The target is a histidine kinase from a Verrucomicrobiota bacterium, and the sequence used here may be just one domain of it. Its binding site combines helices with neighbouring loops, offering a hydrophobic patch bordered by charged and polar side chains.

Target sequence: MVRPGTLGQRILVVDDEPLVCDSVRRMLAQDGHQVETAGSGKAGLDLFGKAKFDLIILDYEMPGMNGDALAAAIKTLDPLQPIVMIAANPEALASSGNPLVGVDLVISKPFDFQELRAAVSRLVRQ

The starting design is a 90-residue minibinder: SPEIRKTPEGRKVAKVAEEIAEFFLKNKEDKEARHEFLSKNAGKYVKMFSVEELKKMRQVLAEELGDPNMAQTILDYLLEEKRELEEAAQ

Co-folded model of the target and the binder:
């Protein structure tokens, strides 16, 4: 539970699986963060255009717009936006050529919430 | 896993996991229906089982679904539901 006097972060979660969005939102809210969710890359980009986020967590495997395309679009608009990507096979992504997908950290699926919490703490501190 | 089914408690866990998996497989293309199903039923499932029993459910879900990522997603949903219900009861 977040202690009094600790500022929560504003976090956007983009994943086409509503169970993941709901689970991650609930866990991060317990840590005191304000979380918005989007079920597609397009919806995520629309929310990014309307509000400022301290961190964006996005899933790579999404229909239509994959997470790398979303990350690239966001970084074009704000090169300093911290982004975590969640992917089923991050080794295959890294070996497919261009690690410059505009993400600051990659977490493999399946992930546990301790790993995600550590990534959030690492990237939102500052 | 066969080991979970050796006790009455483990058989209950496996039966619920199979029920969830059956619904998910029948509704493979309907993510909203699957979410609604868990949302409606998670409260009763988490009251039936300890955290350790819920964790054992993951193996059965992964086997039945053929999808370890979805099995973990379902477990995470149930664990968050259990945590919230326990906090509300304080």

Binder helix 3 meets the target's P18 and L19 and the acidic edge of the site formed by target D16 and E17. Binder helix 5 runs over the target's L19, V20, M27 and F113, and also reaches target R26, Q30 and the loop around K109 and P110. Below, residues belong to the binder unless identified as the target's. Every structure, and every gain, loss or tie in binding, is a computational estimate rather than a measurement.

Trial 1 makes F24Y+E81L, which is predicted to lose heavily on binding against the starting design. F24 rests against target L19, whereas tyrosine only grazes it. E81 forms a salt bridge with target R26, which leucine cannot replace. R83 also comes close to the like-charged target R117. Any of these changes could contribute, and the two substitutions cannot be separated here. The starting design remains the current lead.

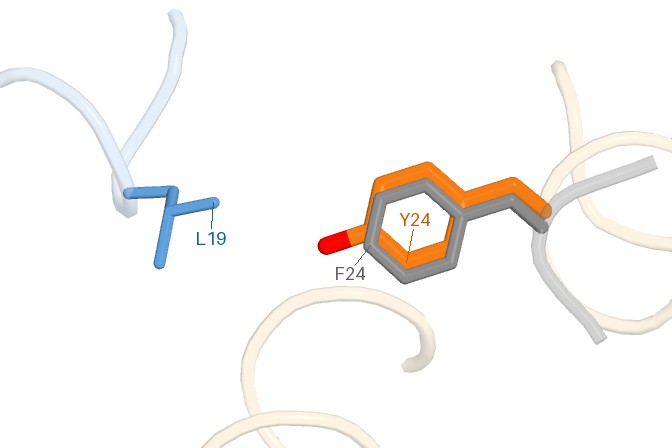
F24Y beside target L19, with the old side chain in gray, the new one in orange and the target in blue. Throughout, dashed lines are the polar contacts of just the one model drawn; the text follows the consensus of the predictions, so the two can differ.

In trial 2, E80F is predicted to weaken binding. The glutamate lies against target M27 and F113. Phenylalanine keeps target M27 but trades target F113 for R26, while the binder's R83 loses its hydrogen bond and packing with target Q30. A rigid ring may be a poor shape for this space, despite the hydrophobic surroundings.

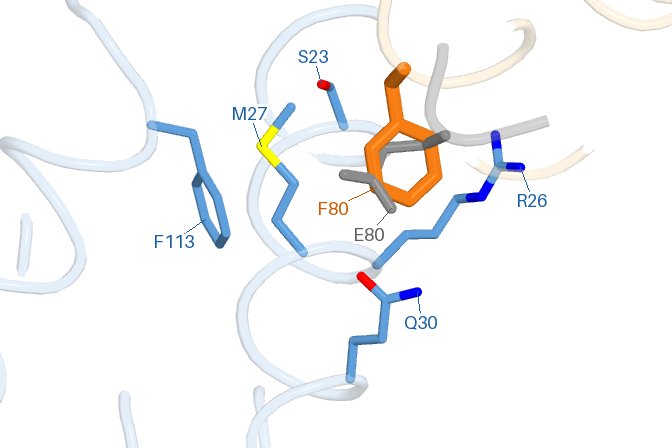
E80F among target S23, R26, M27, Q30 and F113.

For trial 3, K31Y+E87D, the affinity estimate is a steep decline from the current lead. K31 makes a salt bridge with target D16 and leans on target P18, while E87 only brushes target Q30. The variant cannot be placed reliably on the target, so its new contacts are unknown. Removing the lysine's charge is a plausible cause, though the pair does not isolate it.

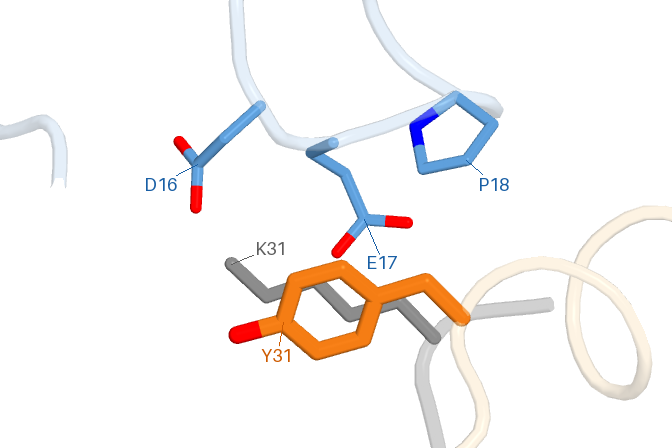
K31Y with target D16, E17 and P18.

Modelled binding for R34E+E80K, trial 4, seems far weaker than for the current lead. Both substitutions reverse a charge. R34 pairs with target E17, which a glutamate would be expected to repel, and a lysine at 80 would sit near the positive target R26. With no trustworthy model of the new complex, both explanations remain inferences.

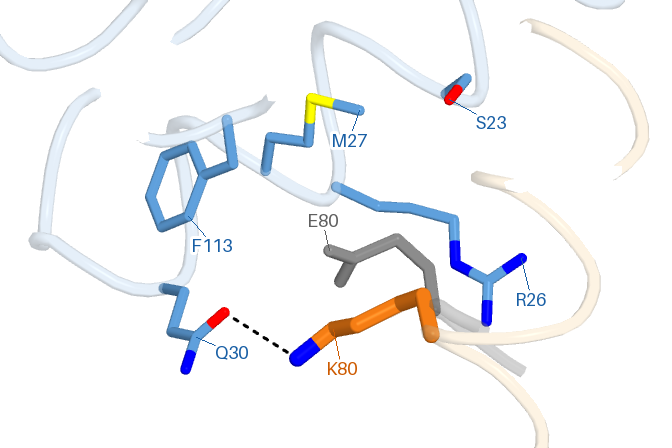
E80K with target S23, R26, M27, Q30 and F113.

The E81Q variant of trial 5 is expected to bind the target less well. Glutamine has nearly the shape of glutamate without its charge, and the salt bridge to target R26 dwindles to a glancing touch. N69 also leaves target K109. Because this substitution stands alone, it gives clearer evidence than trial 1 that the negative charge at 81 is useful.

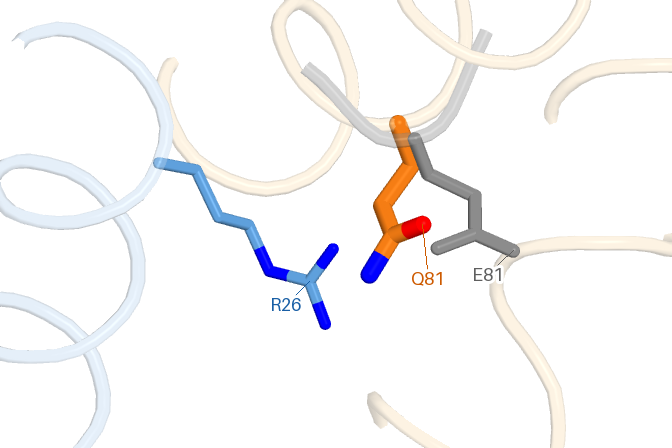
E81Q next to target R26.

Against the current lead, H35M in trial 6 likely loses on computed binding. Histidine sits against target P18 and L19 and hydrogen-bonds to target D22. Methionine touches target L19 and D22, but gives up both the proline contact and the hydrogen bond. Its flexible chain may fit this edge of the site less well.

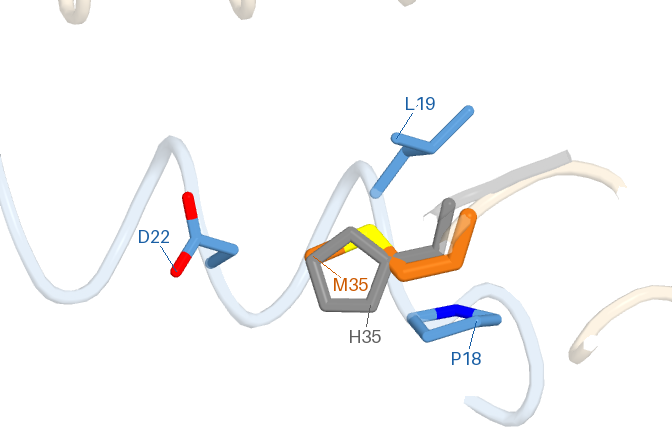
H35M with target P18, L19 and D22.

In trial 7, D76E is predicted to strengthen binding. Aspartate simply rests on target F113. Glutamate, one methylene longer, keeps that contact, adds target D112 and accepts a hydrogen bond from the backbone of target F113. The extra reach may be what lets it engage the loop. Elsewhere, K31 picks up target E17, Q72 picks up target F111, and E80 trades target F113 for R26. D76E is carried forward in the current lead.

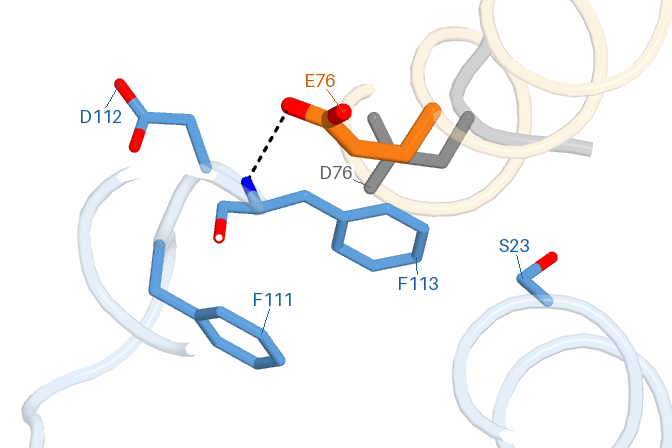
D76E with target S23, F111, D112 and F113.

For trial 8, T73I+E80I, the affinity estimate is an improvement over the current lead. I73 retains threonine's contacts with target L19 and V20 and adds target F111. I80 keeps target R26 and M27 and extends to target S23 and F113. Meanwhile Q72 shifts from target P110 to D112, and Y77 loses its packing against target D22. Replacing polar groups with branched hydrocarbon plausibly covers the hydrophobic patch better, although neither isoleucine can take the credit alone. Both join E76 in the current lead.

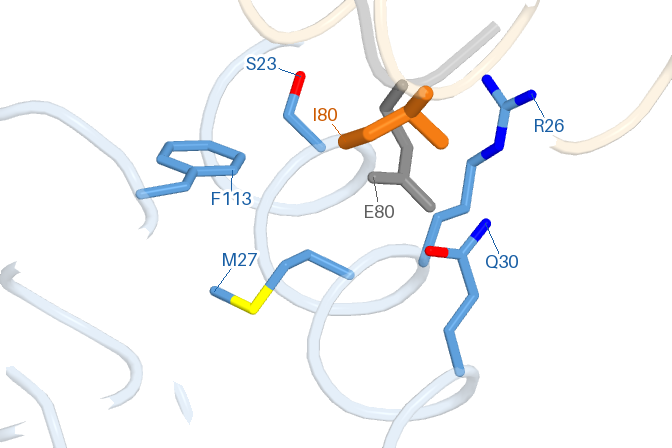
E80I among target S23, R26, M27, Q30 and F113.

Modelled binding for L38Y, trial 9, seems weaker than for the current lead. Both leucine and tyrosine contact target L19, but with tyrosine present, F24 no longer does. The larger ring may crowd a neighbour that shares the same partner, a reason to look beyond the substituted residue when judging a change.

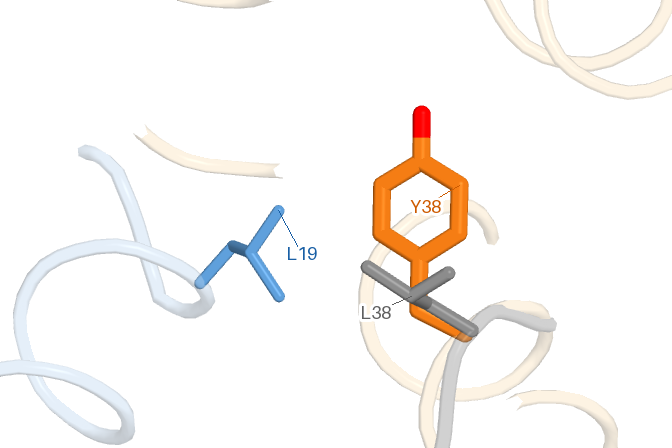
L38Y beside target L19.

The Y77S variant of trial 10 is expected to bind about as well as the current lead. In that lead, Y77 lies on target L19 and hydrogen-bonds to target R26, while serine only skims target L19, S23 and R26. The contacts do not explain why removing so much side chain costs so little. Tyrosine stays.

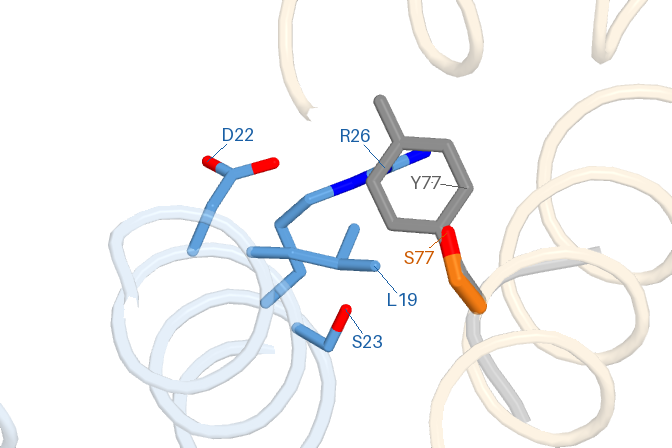
Y77S with target L19, D22, S23 and R26.

Against the current lead, E32L in trial 11 likely ties on computed binding. Glutamate and leucine both rest against target P18, and no new partner appears. This contact seems indifferent to whether the side chain is charged or hydrophobic, and E32 is retained.

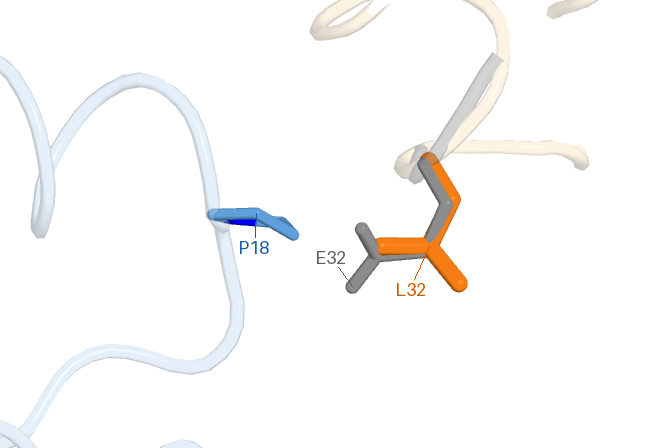
E32L next to target P18.

In trial 12, N69T+E76R is predicted to weaken binding. N69 touches target K109, but threonine finds no lasting partner. Arginine at 76 stays on target F113, exchanges target D112 for F111, and moves its hydrogen bond from the backbone of target F113 to that of F111. Around them, I73 gains target E17 and Y77 gains a hydrogen bond to target D22, while K31, E32 and Q72 lose target E17, P18 and D112, respectively. With such mixed changes, the decline cannot be assigned to either substitution, and neither is kept.

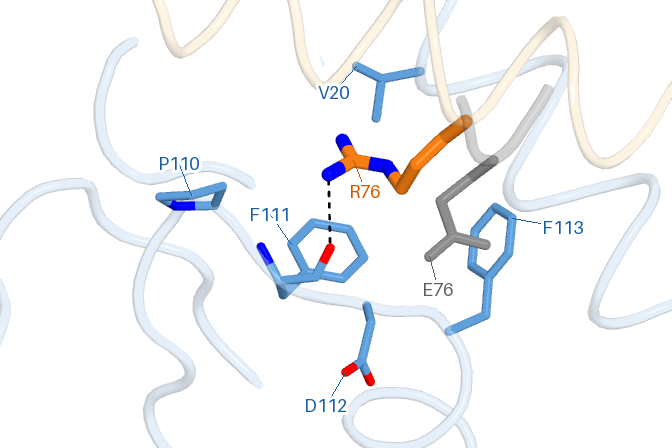
E76R with target V20, P110, F111, D112 and F113.

For trial 13, E76N, the affinity estimate is a gain over the current lead. Asparagine stays against target F113, leaves target D112, and hydrogen-bonds to the backbone of target F111 instead of F113. Its amide can donate a hydrogen bond, which a carboxylate cannot, and it removes a negative charge beside target D112. Both features may help. Q72 returns from target D112 to P110 and Y77 bonds to target D22, while K31 and E32 lose target E17 and P18, respectively. Arginine reaches the same backbone in trial 12, so that bond alone is no guarantee of a gain. N76 now accompanies I73 and I80 in the current lead.

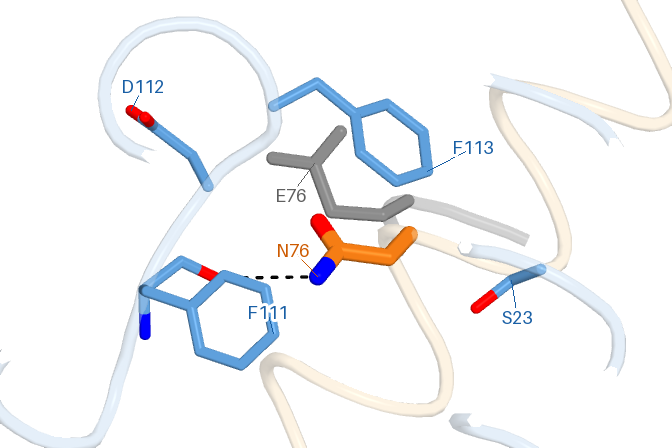
E76N with target S23, F111, D112 and F113.

Modelled binding for N76Q, trial 14, seems weaker than for the current lead. Glutamine carries the same amide one methylene farther out. It touches target D112 and F113 but loses the hydrogen bond to the backbone of target F111. Q72 takes up a bond to that backbone and K31 regains target E17, apparently without compensating. Lengthening helps the acid at this position and hurts the amide, which suggests that exact placement of the polar group matters more than reach.

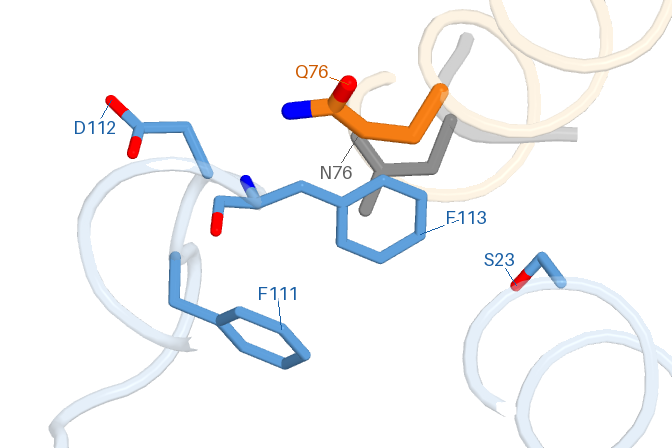
N76Q with target S23, F111, D112 and F113.

The Y77F variant of trial 15 is expected to bind about equally well. Removing the hydroxyl removes a hydrogen bond to target D22, but the ring still lies on target L19 and D22 and now meets target S23. Together with the serine result, this suggests that tyrosine's hydrogen bonds add little net benefit. The current lead is unchanged.

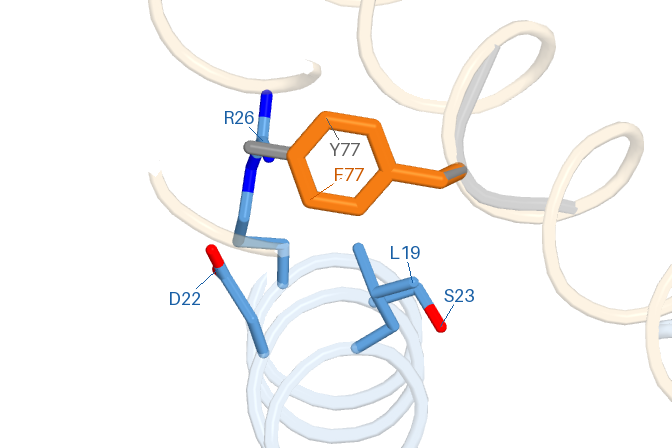
Y77F with target L19, D22, S23 and R26.

Against the current lead, R83K in trial 16 likely ties on computed binding. Arginine and lysine each lean on target Q30, and each places a positive charge near target R117. The swap preserves both the contact and the possible repulsion, so it says little about whether that charge matters. R83 stays.

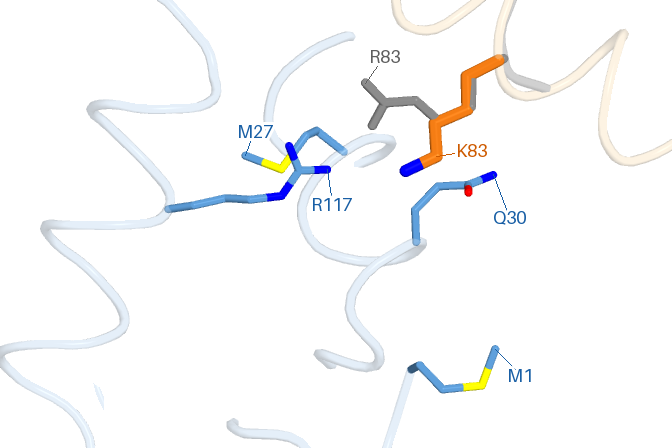
R83K with target M1, M27, Q30 and R117.

In trial 17, E32D is predicted to leave binding essentially unchanged. In the current lead, E32 only just reaches target P18, and the shorter aspartate does the same. As with leucine, the result points to a tolerant position at the rim of the interface. The substitution is not carried forward.

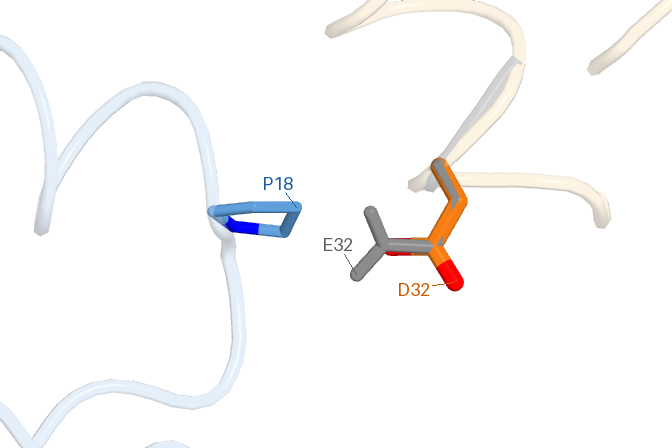
E32D next to target P18.

For trial 18, H35L, the affinity estimate shows no real departure from the current lead. Leucine keeps contact with target L19 and D22 but loses target P18 and the hydrogen bond to target D22, which Y77 also lets go. Methionine makes the same contacts in trial 6 and fares worse, so the missing bond cannot explain both results. Side-chain shape or the intervening changes to the binder may account for the difference. H35 is retained.

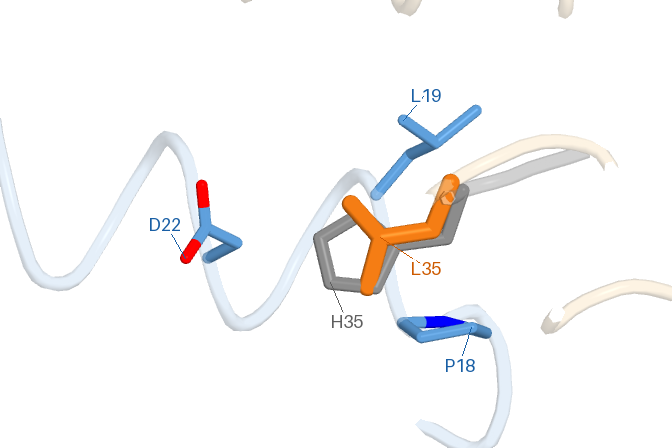
H35L with target P18, L19 and D22.

The best design overall is the one from trial 13, which carries T73I+D76N+E80I relative to the start. It is predicted to bind far better than the starting design, and its interface is modelled with confidence.

Final sequence: SPEIRKTPEGRKVAKVAEEIAEFFLKNKEDKEARHEFLSKNAGKYVKMFSVEELKKMRQVLAEELGDPNMAQIILNYLLIEKRELEEAAQ

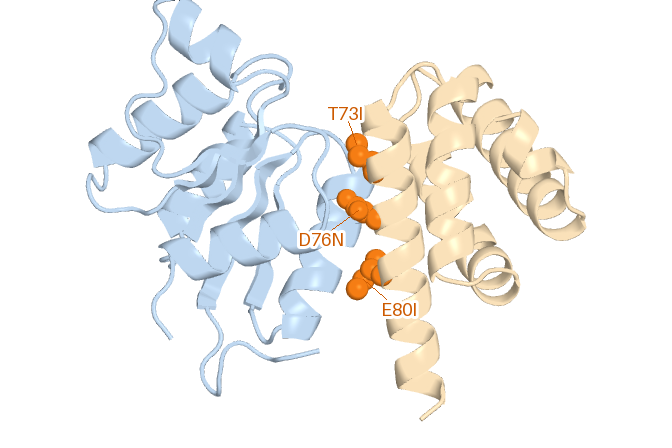
The final complex, with the target in pale blue, the binder in pale orange and the side chains that differ from the start as orange spheres.

The predictions favor a binder that covers this target's hydrophobic patch with moderately sized nonpolar side chains. Isoleucines at 73 and 80, tested only together, lie over target L19 and V20 and target M27 and F113, respectively. F24 and L38 also gather around target L19. At 76, the preferred residue is asparagine, a short neutral amide that bonds to the backbone of target F111 while resting on target F113.

Around that centre, the predictions favor keeping complementary charges: K31 and R34 opposite target D16 and E17, and E81 and E84 opposite target R26. The evidence is most direct for E81, since K31 and R34 change only in paired trials and E84 is untested. Positions 32 and 77 accept the alternatives tried, 83 accepts lysine, and 35 accepts leucine, though methionine fares worse there in the starting design. What the predictions advise against is adding aromatic bulk at 38 or 80, lengthening the amide at 76, and removing or reversing the charges that form salt bridges at the edges of the site.